# Mutating a minibinder against a YHS domain protein

The target is a YHS domain protein from Bacteroidota: MKNTAILLFVFMSSIVYAQNKKADDFNLSKTRLAVQGYDVFSYFNDEPKEGDKAIQSTVEGVHYYFSSQKNKALFDKNPNRYIPKYGGWCAYAMSRGDTVSINPEAYLIQDDSLYLFYKTRFTNTITKWKKTPKDYQKKADTHWNQ

The starting minibinder is: QRRRKRRGRKQKLIQSIQDELDSAAAKLVDGSDDDEQDRRVQKIMDVAFDELLDLLDREQERQSQ

In silico complex, binder last:
Amino acid sequence: MKNTAILLFVFMSSIVYAQNKKADDFNLSKTRLAVQGYDVFSYFNDEPKEGDKAIQSTVEGVHYYFSSQKNKALFDKNPNRYIPKYGGWCAYAMSRGDTVSINPEAYLIQDDSLYLFYKTRFTNTITKWKKTPKDYQKKADTHWNQ
Amino acid sequence: QRRRKRRGRKQKLIQSIQDELDSAAAKLVDGSDDDEQDRRVQKIMDVAFDELLDLLDREQERQSQ
């Protein structure tokens, strides 16, 4: 009885701690805003749009802005489908085990998931990723889950 | 907490160096009418990204030993 309650408390505390640490590893602003305020659902219509802070959802302590109430409602039905891979870090850099921020306009939808990329005027990591996208995905998945 | 702090410092360093390199590259390209030179600068910057990541990964590994 007492040992069972202690084990359950430790287990529940470990789950809460792991979730908070996970979101702390995300690419967020100081106010815990994801994707620099872009509407994560809008990428799945191939039209990335800046969101409105008045139209937002919070998932596990992370804030997501939307460009419409319709997009917010669709996101809220299944948030994990639309949240970007690797906490919103550059997918190419994650394949190398690094966290590098992104350009919100630099994206791919791959296997029905959103991938974001570092891109500047002179460097485009999407083109690097596209040379072997499944291999990079496997490497990035491995690094992210370590 | 130590791992998260090191990761944050590395991320900030990568961003800072890339911002300075991009600024220098822009000055070269914007001050020139040479389209072939502009393409060379873009190629150099693209390669430099991978080299910077490799360099900082090796430095991080050295410090953890």

All structures and outcomes here are computed predictions, not experimental measurements.

## Polar contacts along helix 1

With Lys10Glu, predicted binding drops sharply from that of the starting design, our template. Lys10 forms a salt bridge with target Asp98, whereas glutamate finds no steady partner, probably because the two acids repel. Other helix 1 contacts shift too, and binder Ile14 leaves target Val100.

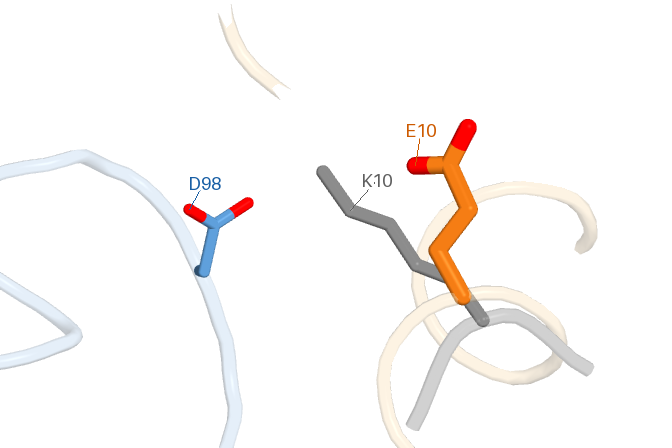
Lys10Glu beside target Asp98, with the old side chain in gray, the new one in orange and the target in blue. Dashes in these pictures mark polar contacts in a single prediction; the text goes by what most predictions agree on, which may be fewer bonds.

Next is Asp22Leu, predicted to bind far more loosely than the template. Aspartate hydrogen-bonds to target Thr120, while leucine can only rest against Thr120 and Phe122. Binder Ala26 also loses touch with Phe122. The added nonpolar contact seems a poor trade for the polar one.

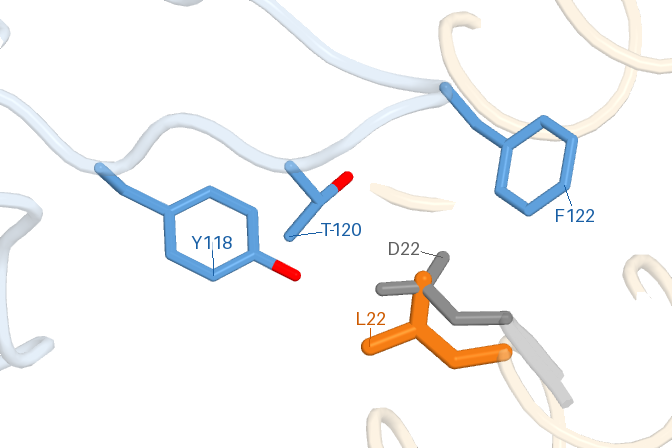
Asp22Leu with target Tyr118, Thr120 and Phe122.

## Helix 2 opposite target Arg121

For Asp38Glu, the computed binding outlook is positive, and this variant becomes the template. Asp38 has no steady target contact. Glutamate, one methylene longer, forms a salt bridge with target Arg121 and lies against Phe122. That extra reach plausibly explains the gain, even though binder Asp46 gives up its salt bridge to target Lys128.

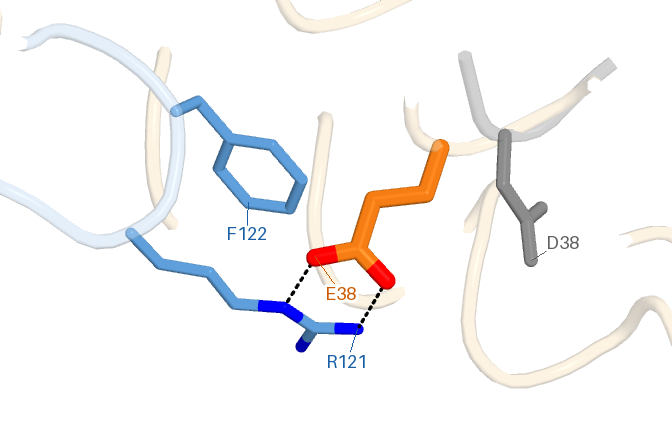
Asp38Glu with target Arg121 and Phe122.

The new template is altered by Gln42Ser, and its modelled grip stays about as it was. Serine still touches target Phe122 but loses glutamine's hydrogen bond to the Arg121 backbone. Either that bond matters little, or the return of binder Asp46's salt bridge compensates. Gln42 stays.

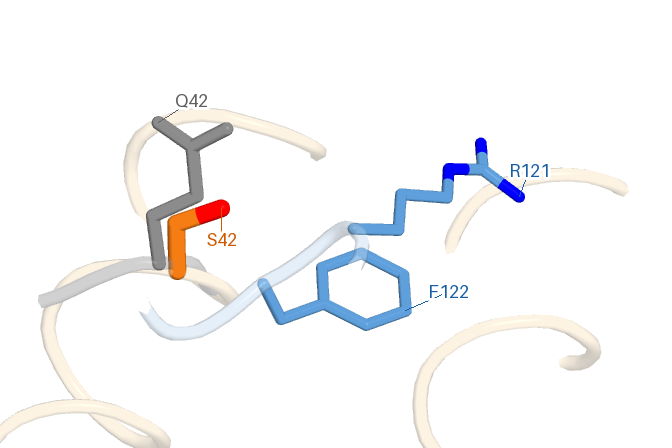
Gln42Ser with target Arg121 and Phe122.

## Helix 2 opposite target Arg96, Asp98 and Lys128

The computed verdict on Asp50Trp is strongly detrimental. Asp50 hydrogen-bonds to target Tyr92 and forms salt bridges with Arg96 and Lys128. Tryptophan spreads over target Tyr92, Ala93, Arg96 and Thr125 but keeps none of those polar links. This basic patch appears to need a carboxylate more than a large ring.

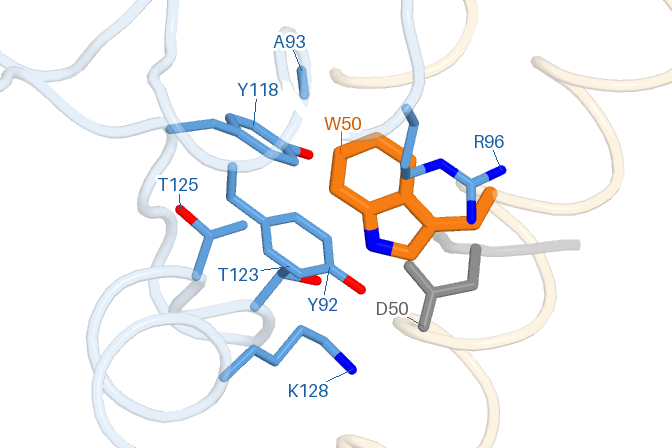
Asp50Trp among target residues including Tyr92, Ala93, Arg96, Thr125 and Lys128.

If Asp57Ser is applied, binding is expected to stay flat. Asp57 sits close to another negative charge, target Asp98, which serine only grazes. Removing the repulsion is apparently not enough by itself, and the template is unchanged.

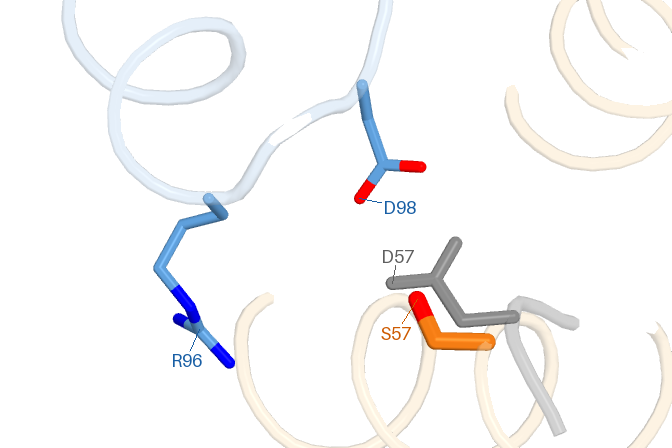
Asp57Ser with target Arg96 and Asp98.

Given Asp46Phe, predicted binding drops. Both residues lie against target Lys128, but the backbone hydrogen bond to it disappears with phenylalanine. An acid is probably also a better neighbor for the lysine's positive charge.

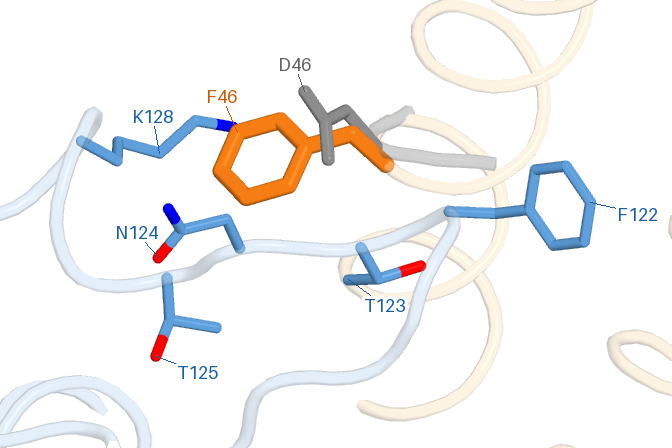
Asp46Phe with target Lys128 and the stretch from Phe122 to Thr125.

## Helix 2 around target Phe122

Val41Leu comes out as probably indistinguishable from the template in predicted binding. Either side chain packs against target Phe122, suggesting room for a slightly larger hydrophobic residue but no reward for it. Val41 is kept.

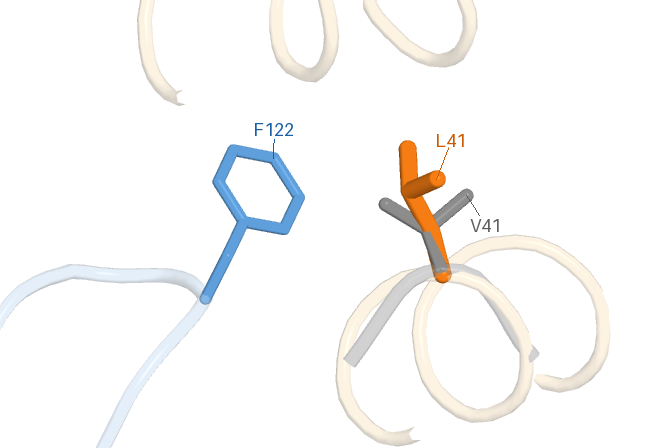
Val41Leu beside target Phe122.

For Val41Glu, the computed outlook is strongly negative. The complex cannot be modelled reliably, so there are no new contacts to interpret. Since valine and leucine both suit this spot, a likely cause is the cost of burying a charge against the ring of target Phe122.

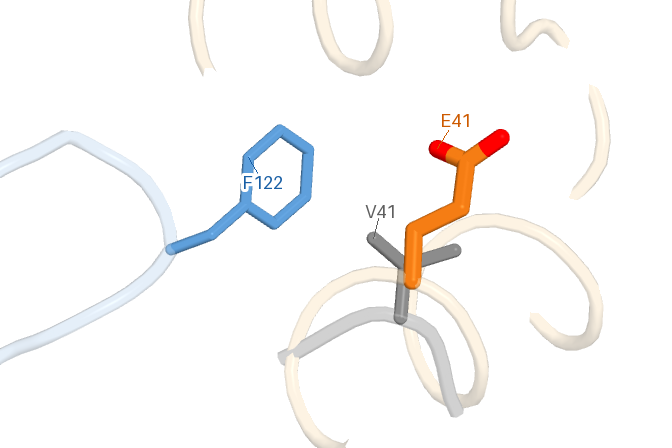
Val41Glu beside target Phe122.

The binder is altered by Gln42Met, and its predicted grip loosens greatly. Methionine still touches target Phe122 but cannot keep the hydrogen bond to the Arg121 backbone. Serine loses that bond harmlessly, so something else must contribute. Here binder Glu38 also loses its salt bridge to target Arg121, suggesting that methionine disturbs its polar neighbors.

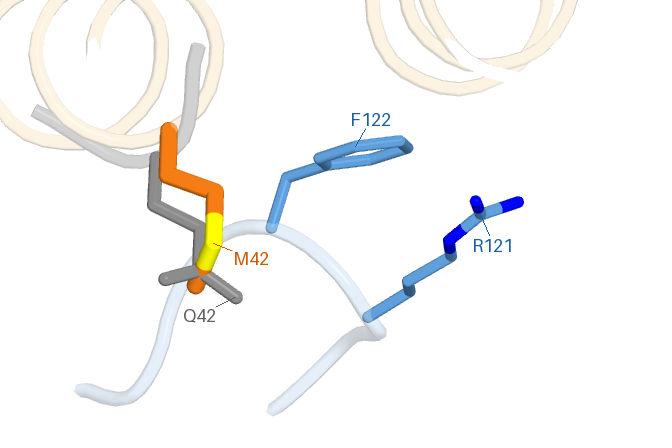
Gln42Met with target Arg121 and Phe122.

## The patch around target Tyr92 and Val100

The modelled verdict on Phe49Tyr is detrimental. Phe49 nestles among target Tyr92, Val100, Tyr118, Thr123 and Thr125. Tyrosine loses Val100, as does binder Ile14, and binder Gln18 no longer hydrogen-bonds to target Tyr118. The added hydroxyl may fit poorly enough to shift the surrounding packing.

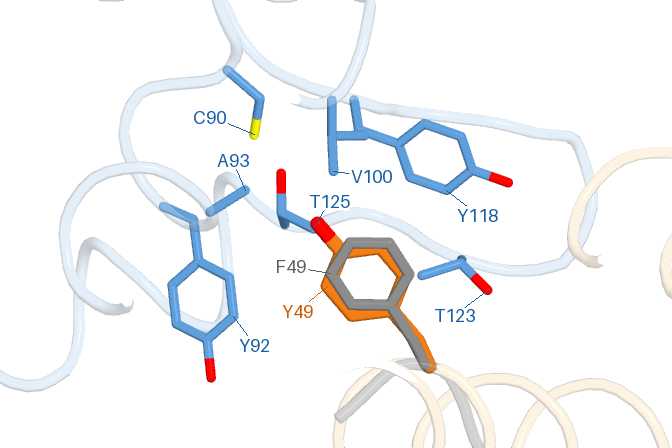
Phe49Tyr among target residues including Tyr92, Val100, Tyr118, Thr123 and Thr125.

If Leu53Gln is applied, binding is expected to fall steeply. Leucine lies against target Arg96 and Asp98, while glutamine keeps only Asp98, and binder Ile14 again leaves target Val100. Charged residues have nonpolar stems, which leucine probably covers better than an amide can.

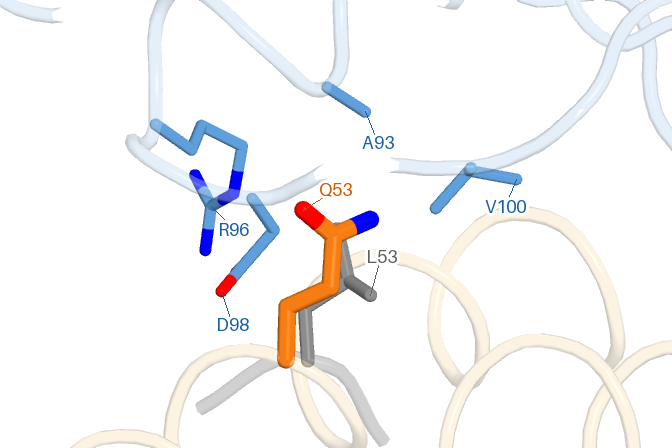
Leu53Gln with target Ala93, Arg96, Asp98 and Val100.

## Helix 1 around target Phe122

With Ala26Leu, predicted binding drops. Leucine touches target Phe122 just as alanine does, but binder Asp22 loses its hydrogen bond to target Thr120. The extra bulk may nudge the helix away from this loop.

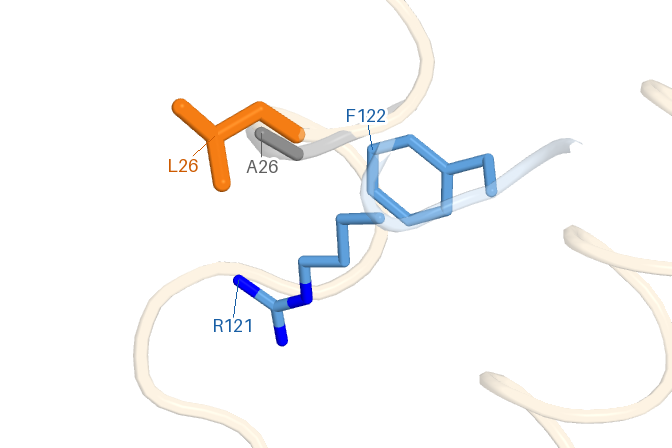
Ala26Leu with target Arg121 and Phe122.

Next is Ala26Gly, also predicted to be looser than the template. Without alanine's methyl group against target Phe122, the position merely brushes that ring and Arg121. Glycine also tends to destabilize helices. Together, the two trials suggest that alanine is about the size this space accepts.

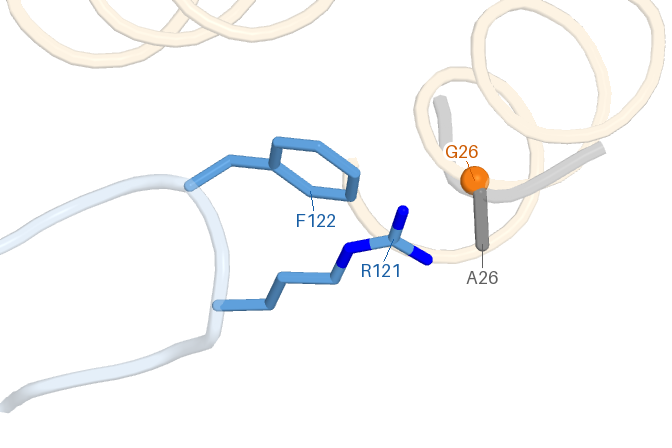
Ala26Gly with target Arg121 and Phe122.

## Toward the ends of helix 2

For Arg39Glu, the computed outlook is neutral. Neither residue makes a lasting contact with the target, which probably explains why even a charge reversal has so little effect. Arg39 stays.

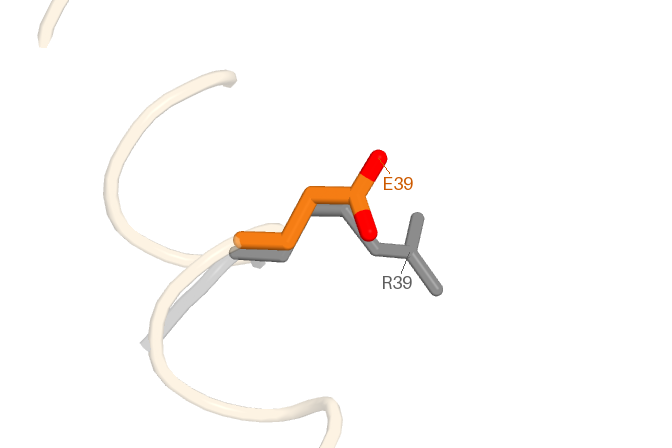
Arg39Glu, with no target residue near enough to draw.

The binder is altered by Asp57Asn, and its predicted grip tightens. The amide removes the like-charge pairing with target Asp98 and hydrogen-bonds to both Asp98 and the Arg96 backbone. Nearby, binder Ile14 gains contact with target Asp98, and binder Leu53 with target Ala93. Serine removes the charge without benefit, so the new contacts are the likelier source of the gain. Asn57 joins Glu38 in the template.

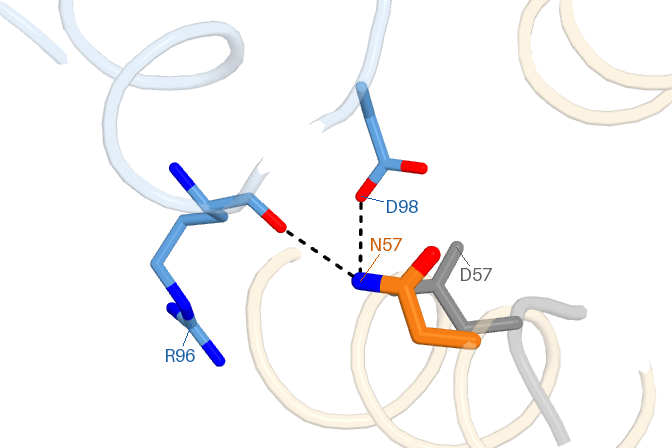
Asp57Asn with target Arg96 and Asp98.

## The middle of helix 2

The computed verdict on Phe49Met is detrimental. Methionine retains target Tyr118, Thr123 and Thr125 but loses Tyr92 and Val100. Taken with the tyrosine result, this suggests that the site prefers a broad ring without a polar tip.

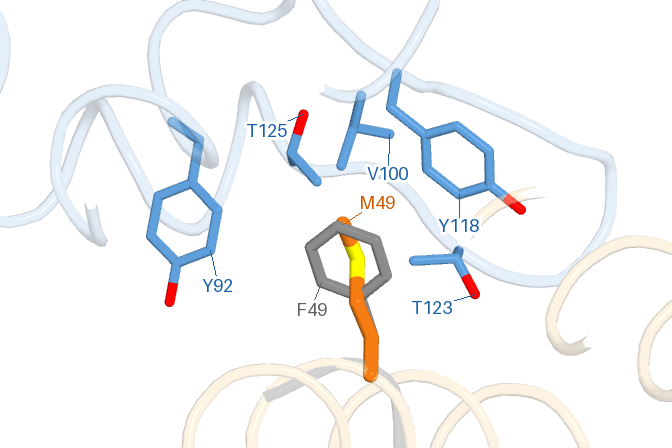
Phe49Met with target Tyr92, Val100, Tyr118, Thr123 and Thr125.

If Met45Leu is applied, binding is expected to go down sharply. Both residues pack against target Phe122, and the contacts do not explain so large a loss.

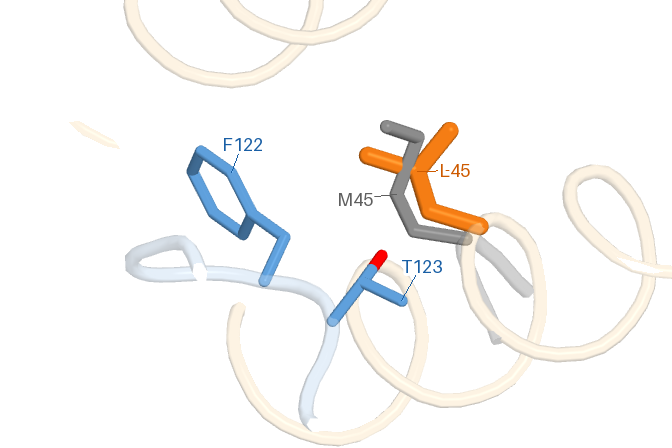
Met45Leu with target Phe122 and Thr123.

## Helix 1 opposite target Ser101

Given Gln15Ala, predicted binding stays about level. Glutamine hydrogen-bonds to the backbone of target Ser101, while alanine has no steady contact. The bond seems to add little, perhaps because water can replace it. The template keeps Gln15.

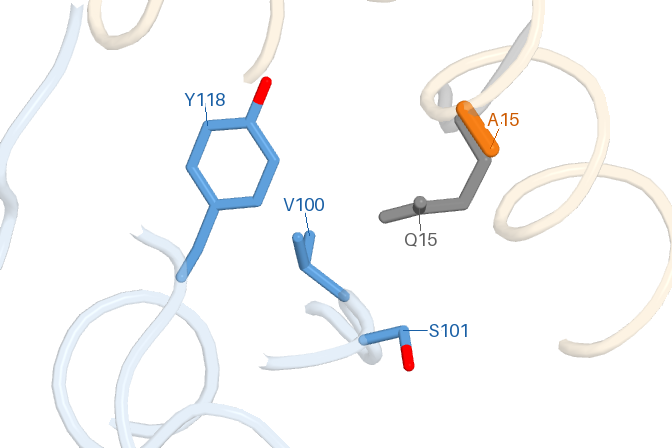
Gln15Ala with target Val100, Ser101 and Tyr118.

## The whole interface

The best design carries Asp38Glu and Asp57Asn and is predicted to bind better than the starting one: QRRRKRRGRKQKLIQSIQDELDSAAAKLVDGSDDDEQERRVQKIMDVAFDELLDLLNREQERQSQ

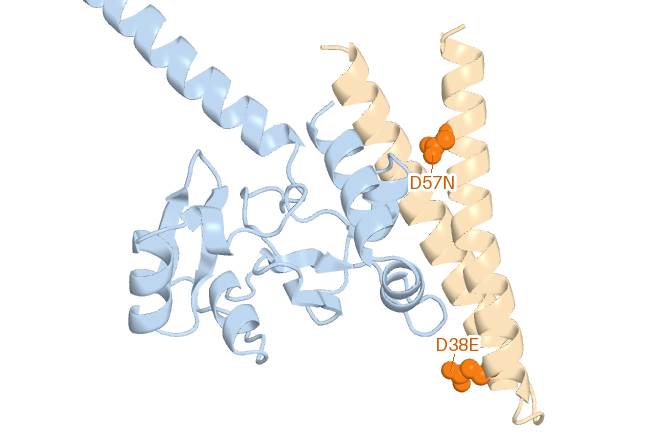
The final complex, with the target in pale blue, the binder in pale orange and the mutated side chains as orange spheres.

The predictions favor a closely fitted nonpolar core. Target Phe122 is surrounded by binder residues including Ala25, Ala26, Val29, Val41 and Met45. Alanine suits position 26, valine or leucine suits 41, and methionine is preferred at 45. Further along, the binder does best with Phe49 against target Tyr92, Val100 and Tyr118, and Leu53 across target Ala93, Arg96 and Asp98.

Around that core, they favor polar side chains that reach a matching partner. On helix 1, these are Lys10 for target Asp98 and Asp22 for target Thr120. On helix 2, they are Glu38 for target Arg121, Asp46 and Asp50 for the target's Arg96 and Lys128 patch, and a neutral hydrogen-bonding Asn57 beside target Asp98. Binder position 42 accepts glutamine or serine, and positions 15 and 39 tolerate the mutations tried.

The predictions argue against an acid at binder position 10 or 41, hydrophobic replacements at 22, 42, 46 or 50, added polarity at 49 or 53, and leucine or glycine at 26. Even swaps that stay hydrophobic, such as Phe49Met and Met45Leu, are expected to weaken binding.